Biochemist: The target is RNA polymerase subunit sigma-24 from Pseudomonadota, possibly just one domain of it.

Target sequence: MNLLDLVGVNIGISAQIKERRTRLYRVAYSWCHDRTLADDLAQEALTRGLSHLHQLRDPAQLDSWLFKILHNCWRDCLRCQKDFQDVEDLEDYLYAHNETPEHINSRSQVVDRVRAAIALLPIGQRQVLTLVDLEEFSYNQVAEILAIPVGTVMSRLCRGRLALKEALIELAPVTKGTVLRIVK

Starting binder sequence: MPPRSRRAQAASDRLYARQLAAFEAAVDAGDSARILEALLDNVDSGHIGRIMRYLQRVIREERVENGLPP

Predicted complex (target, then binder):
């Protein structure tokens, strides 16, 4: 290890971390479904990533490392909400109630329905599906990000895809007769 | 479009290409029912992320053209 290599790696990695802001926001939003909270989580993950650059030994691991930081920020946020107020405040935030606008254009309506469907997934399935199917992380990367075994990633993904299909059907317009929606 | 591997891979690639083309056509037409149907067809394959990115890009481009935030 020499000083010139250290300086060059840190400059390049710092820029790469900053370039991940949009991706961090997108993942956080998929988990919490709140624009302000997702922005705060993404910014906090950036700040922690930049402050802890020295912990990244292998630049090829940047994405799994940075998204692990995001996951930690998410968990810290849940503990703060739980300590400050009961889980209901966070649940209200996560399960946006039926105050949906009636004037959505057809494309934006679909995006909102997919986000709503993802929000109905249990958090463990939601996080795995988000990272694997939406962000195209490998199973091994997701296992590292979430600190779970690869087998758990695979089983949660399978269940998450089934649940997403069911939730999308639940939220879709009725096109083949009556669809019984079971939502609280 | 070059053919892929000699057999099963080529068939799988063609199925995926048809599903993606159907999704893109539904997005271009702005038909929400067709878009949702295409998304449902692609949940098990794990391609929903690519499809959602296409949809969101079209929305963003229209918003920018209309002077709205992305």

Structural biologist: Every structure and binding effect we discuss is computed, not measured.

Biochemist: Is the binder mutation G30E likely to strengthen binding?

Structural biologist: No, it's probably neutral. Gly30, in a binder loop, hydrogen-bonds through its backbone to target Ser106. Glutamate keeps that bond and adds packing and a salt bridge with target Arg107, but binder Leu36 loses contact with target Ala172, perhaps offsetting the gain. The parent sequence stays.

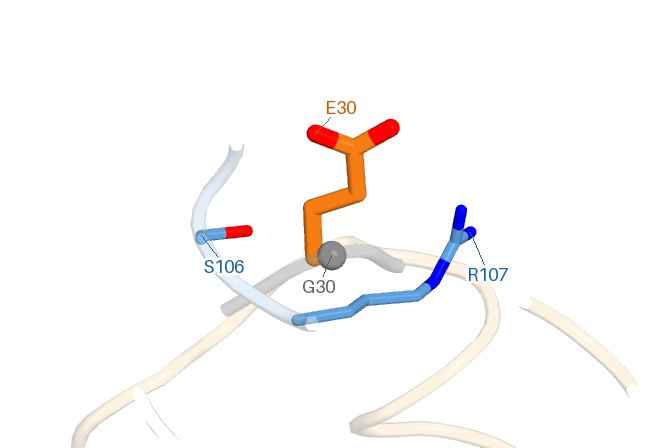
G30E beside target Ser106 and Arg107, with the old side chain gray, the new one orange and target residues blue. In every panel, a dashed line is a polar contact in that particular model; the text follows the consensus of the predictions, so the two can differ.

Biochemist: Would you expect V43Y, M52F and L55E together to destabilise the complex?

Structural biologist: Yes, probably severely. In the parent sequence, Val43 on helix 2 rests against target Arg161, Leu164 and Lys165. On helix 3, Met52 covers target Val111 and Val114, while Leu55 meets Arg107, Val110 and Val111. Bulky rings and a charge may fit this greasy surface badly, but the candidate has no reliable placement to confirm that.

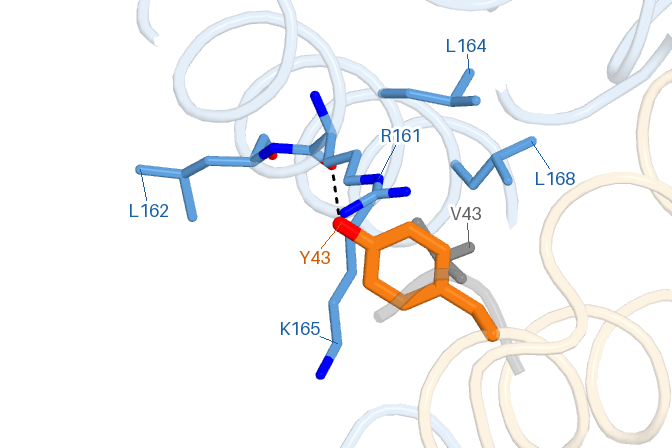
V43Y near target Arg161, Leu164 and Lys165.

Biochemist: I only have budget for improvements. Does D31R with L36F and G46K qualify?

Structural biologist: It doesn't; predicted binding drops sharply. Binder Leu36, on helix 2, sits against target Val110 and Ala172. The binder's loop residues only graze the target, Asp31 at Ser106 and Gly46 at Asp133 and Arg161. Crowding or added positive charge could be responsible, though the candidate's position is too uncertain to tell.

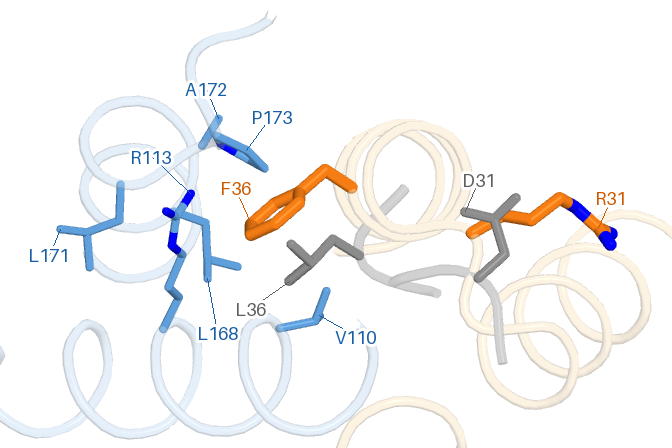
L36F and D31R, with target Val110, Arg113, Leu168 and Ala172.

Biochemist: Does binding rise after R50K?

Structural biologist: No, it's predicted to stay flat. Arg50, on binder helix 3, lies against target Glu136 and forms a salt bridge with it. The shorter lysine keeps the packing without the bridge, suggesting that this particular pairing is dispensable.

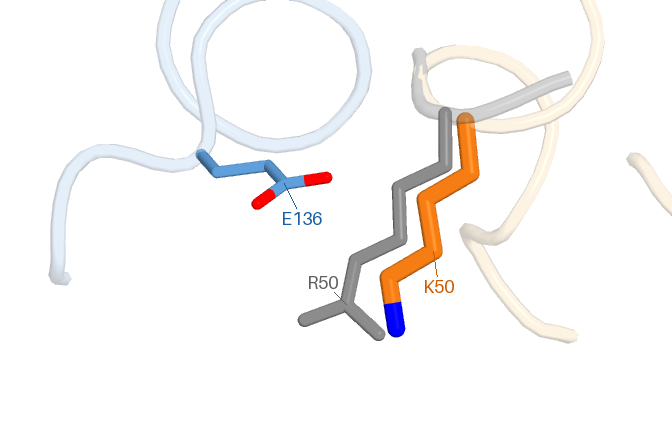
R50K beside target Glu136.

Biochemist: Before I order I48L with R50E and L55F, do they hurt binding?

Structural biologist: Yes, predicted binding suffers badly. All are on binder helix 3, where Ile48 brushes target Asp133, Leu134 and Leu164. Glu50 could repel target Glu136, and Phe55 could crowd the valines that Leu55 covers. With no dependable model of this complex, those remain guesses.

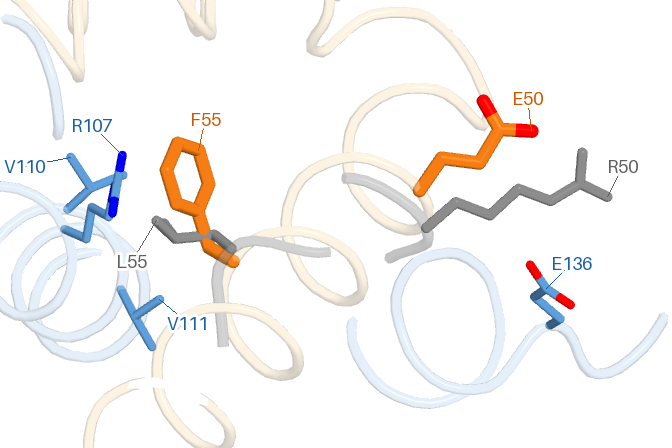
L55F and R50E, with target Arg107, Val110, Val111 and Glu136.

Biochemist: Do A29R, R50F and L55R weaken the interaction?

Structural biologist: Yes, greatly, by prediction. Ala29, on binder helix 1, just reaches target Arg107, which Leu55 also contacts, so arginines at both positions might repel it. Phe50 also cannot form a salt bridge with target Glu136. The candidate finds no convincing orientation, and the effects can't be separated.

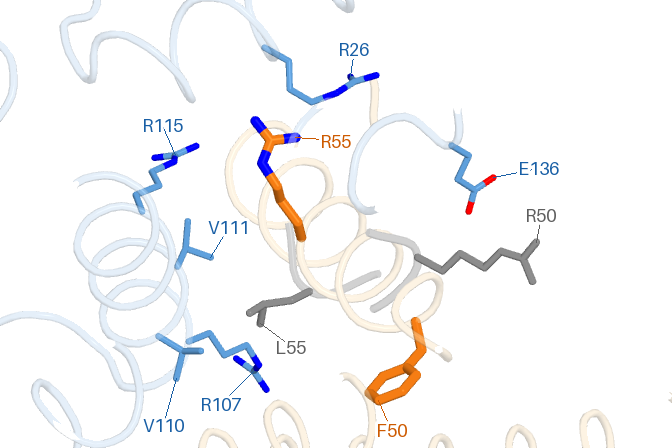
L55R and R50F laid onto the earlier pose, with target Arg107, Val110, Val111 and Glu136.

Biochemist: Is I59H likely to strengthen binding?

Structural biologist: No, it probably weakens it. Ile59, on binder helix 3, leans on target Arg107. Histidine touches both Arg107 and Ser108, and binder Ile48 gains contact with target Leu134, but binder Asp28 loses its backbone hydrogen bond to Arg107. Isoleucine's branched, nonpolar shape may support that arginine better.

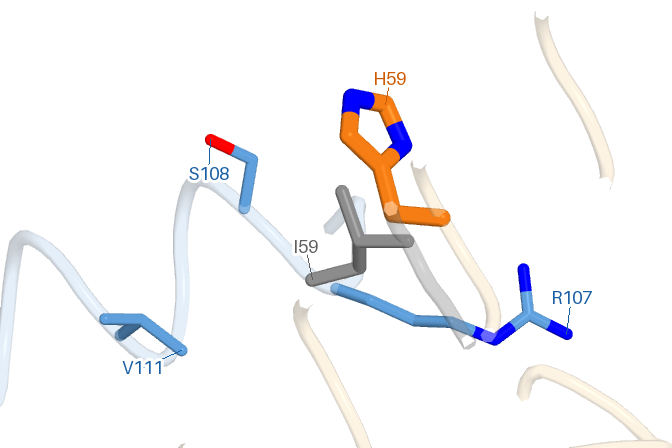
I59H near target Arg107, Ser108 and Val111.

Biochemist: Would you expect V27A, L39R and L55M to destabilise the complex?

Structural biologist: Yes, it's likely to be much less stable. Val27, on binder helix 1, hydrogen-bonds to target Arg107 through its backbone, which alanine could also do. Met55 remains hydrophobic, whereas L39R on helix 2 puts a charge where leucine skims target Val110 and Val114. That looks unfavorable, but no trustworthy arrangement emerges and no mutation is isolated.

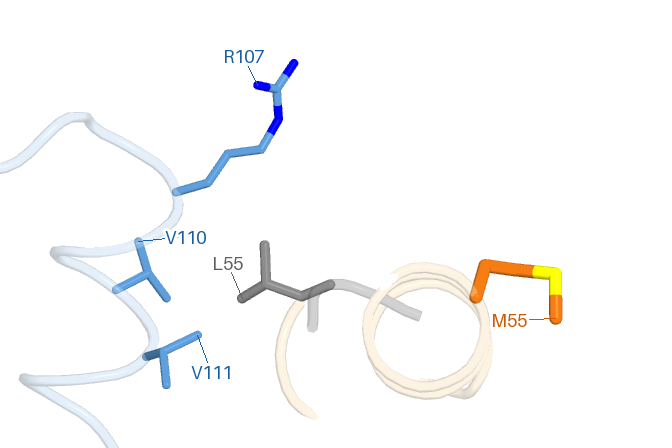
L55M laid onto the earlier pose, with target Arg107, Val110 and Val111.

Biochemist: Does G49E earn a place in my budget?

Structural biologist: It doesn't; computed binding falls steeply. Gly49, on binder helix 3, makes a backbone-to-backbone hydrogen bond with target Asp133. The candidate has no well-defined binding position. I infer that this close approach leaves little room for a side chain, especially an acidic one near target Asp133 and Glu136.

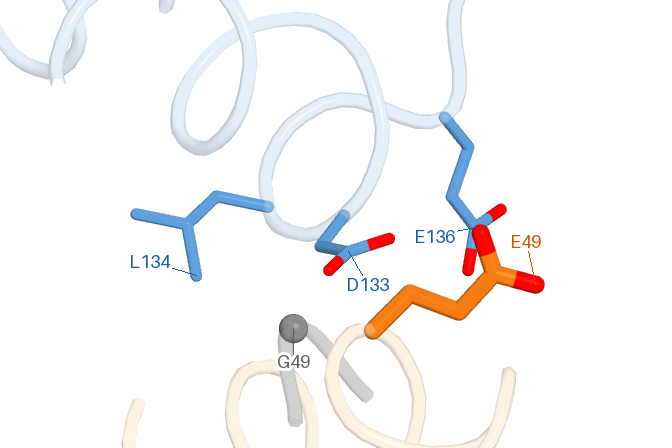
G49E laid onto the earlier pose, with target Asp133, Leu134 and Glu136.

Biochemist: Does binding rise after G30V, R50Q and R53I?

Structural biologist: No, it's predicted to fall a long way. Arg53, on binder helix 3, hydrogen-bonds to the backbone of target Leu134 and forms a salt bridge with Glu136. Isoleucine does neither, and Gln50 hardly reaches Glu136. Binder Val30 trades its hydrogen bond for packing against target Ser106 and Arg107, and binder Asp28 loses its bond to Arg107. New contacts between binder Ser32 and target Ile104 apparently can't compensate for so much lost polar anchoring.

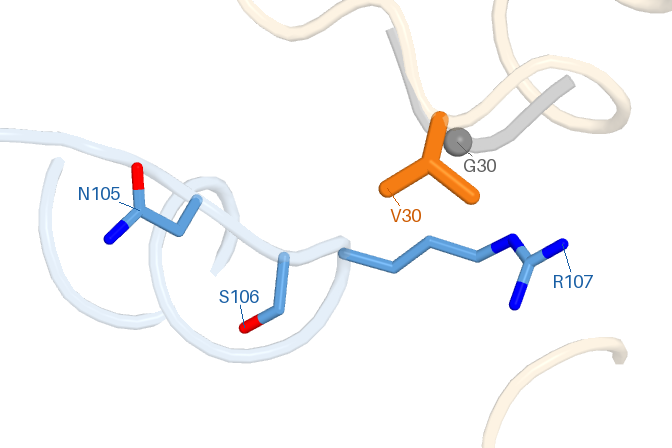
G30V beside target Asn105, Ser106 and Arg107.

Biochemist: Before V43A, Q56H and I59L go on the order sheet, do they hurt binding?

Structural biologist: Yes, binding is expected to suffer. The small Ala43 keeps target Lys165 but gives up Arg161 and Leu164, and binder Asp44 loses its backbone bond to Arg161. Leu59 moves from target Arg107 to Ser108. On binder helix 3, His56 retains glutamine's contact with target Val111 and adds a hydrogen bond to Arg115. The losses plausibly outweigh that gain, so the parent sequence is still the starting binder.

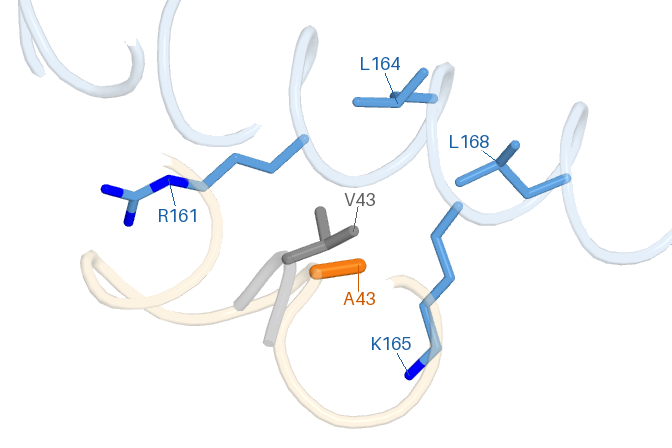
V43A near target Arg161, Leu164 and Lys165.

Biochemist: Do F23H, Q56E and P70A weaken the interaction?

Structural biologist: No, the modelled interaction tightens, and this becomes the parent sequence. Glu56 still lies against target Val111, and its negative charge adds a salt bridge to Arg115, although binder Arg50 stops packing against target Glu136. Binder positions 23, on helix 1, and 70, at the tail, make no lasting target contact before or after. The bridge is an appealing explanation, but Q56E isn't tested alone.

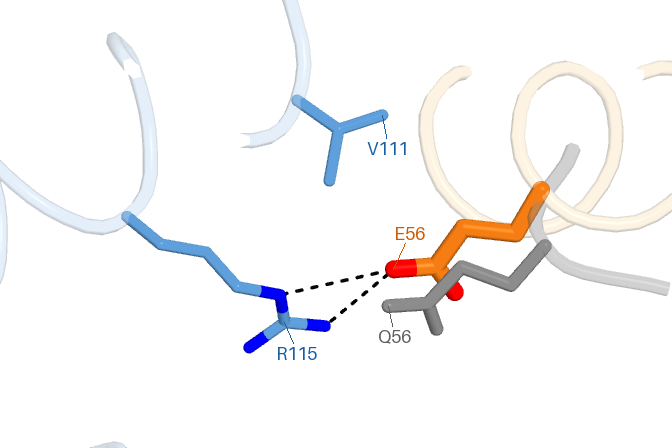
Q56E beside target Val111 and Arg115.

Biochemist: Is V58A likely to strengthen binding?

Structural biologist: No, it's probably neutral. Val58, on binder helix 3, rests on target Arg107, which the smaller alanine scarcely reaches. That contact seems to contribute little, and valine stays.

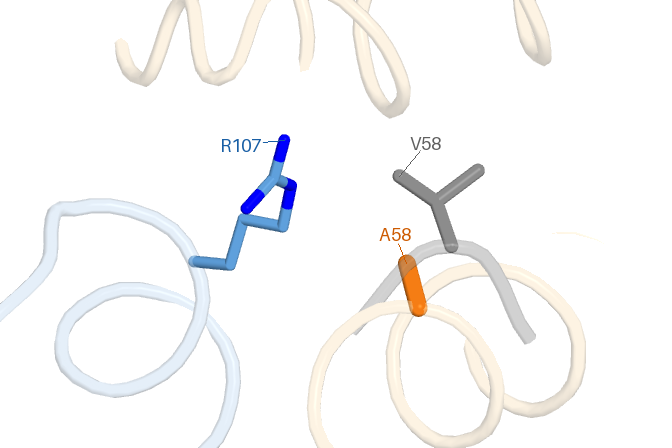
V58A beside target Arg107.

Biochemist: Would you expect Y54H to destabilise the complex?

Structural biologist: No, stability likely stays the same. Although position 54 is on binder helix 3, neither ring consistently touches the target. Neighboring Leu55 loses contact with target Val110 at no evident cost. Tyrosine stays.

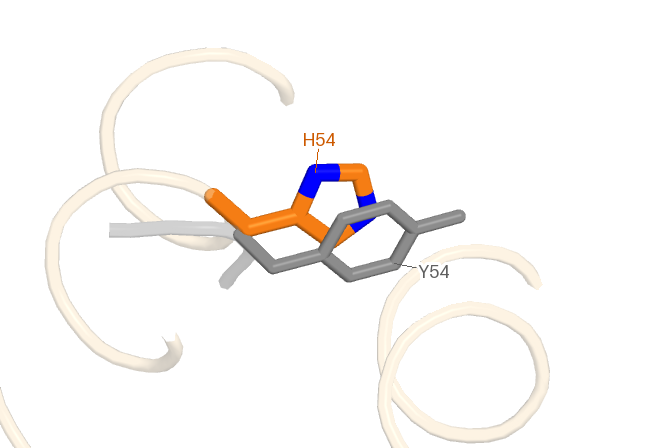
Y54H, with no target residue close enough to draw.

Biochemist: Does A8R qualify as an improvement?

Structural biologist: It doesn't; predicted binding is flat. Neither alanine nor arginine engages the target from this spot on binder helix 1, so the new charge presumably has no partner there. The parent sequence is unchanged.

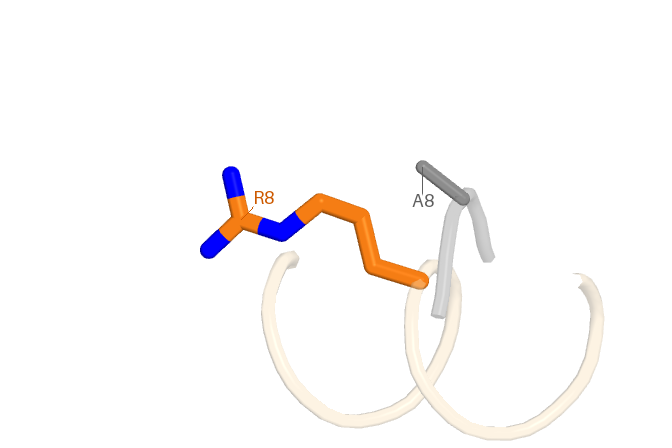
A8R, with the old binder laid onto the new pose and no target residue close enough to draw.

Biochemist: Does binding rise after L55H?

Structural biologist: Yes, it's predicted to rise, and the mutation is kept. Leucine's packing against target Arg107, Val110 and Val111 gives way to a hydrogen bond from histidine to Arg107, and the binder shifts. Its Val27 and Asp28 lose their backbone bonds to Arg107, while its Glu24 gains a salt bridge there. Binder Leu36 moves from target Val110 to Leu168 and Ile169. The benefit may come from this whole rearrangement, so position 55 evidently needn't be hydrophobic.

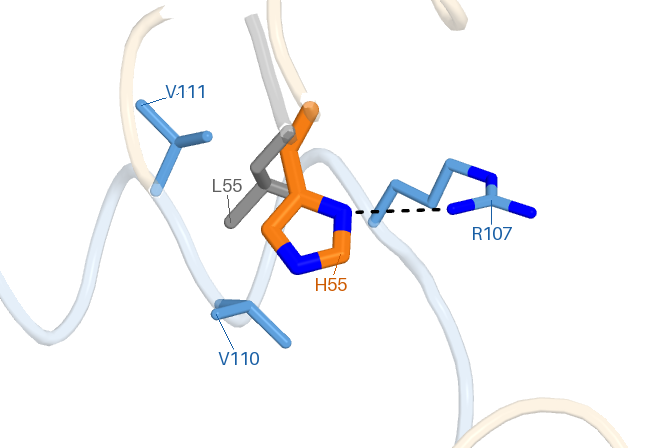
L55H near target Arg107, Val110 and Val111.

Biochemist: Which design is best overall?

Structural biologist: That one, carrying F23H, L55H, Q56E and P70A. It's predicted to bind far better than the starting binder, with a confidently modelled interface.

Final binder sequence: MPPRSRRAQAASDRLYARQLAAHEAAVDAGDSARILEALLDNVDSGHIGRIMRYHERVIREERVENGLPA

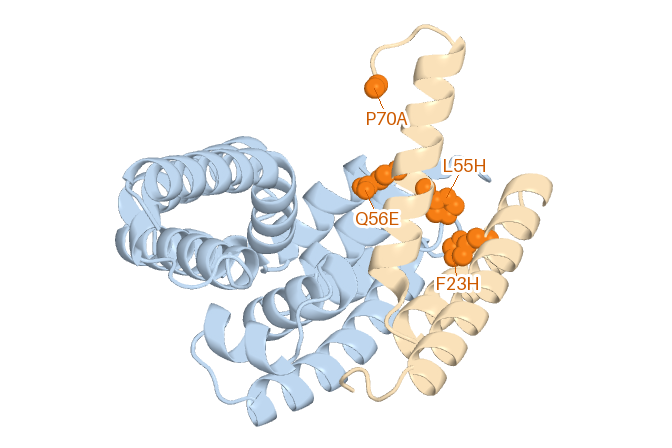
The final complex, with the target pale blue, the binder pale orange and side chains that differ from the start as orange spheres.

Biochemist: So what does this target want from a binder?

Structural biologist: The predictions favor a hydrophobic center with matched polar groups around it. Binder Leu36, Leu39, Leu40, Val43, Ile48 and Met52 cover a surface including target Val110, Val114, Leu164, Leu168 and Ile169. Around target Arg107, they favor hydrogen-bonding His55, nonpolar Ile59 and acidic Glu24 and Glu62. Binder Asp44 and Glu56 pair with target Lys165 and Arg115, while binder Arg53 holds target Glu136 and the Leu134 backbone. Tiny Gly49 lets the backbone reach target Asp133.

They argue against glutamate at binder position 49 and histidine at 59. Less certainly, since those mutations come in groups, they discourage adding charges or bulky rings to the hydrophobic center, shrinking Val43, or removing the positive charges facing target Glu136.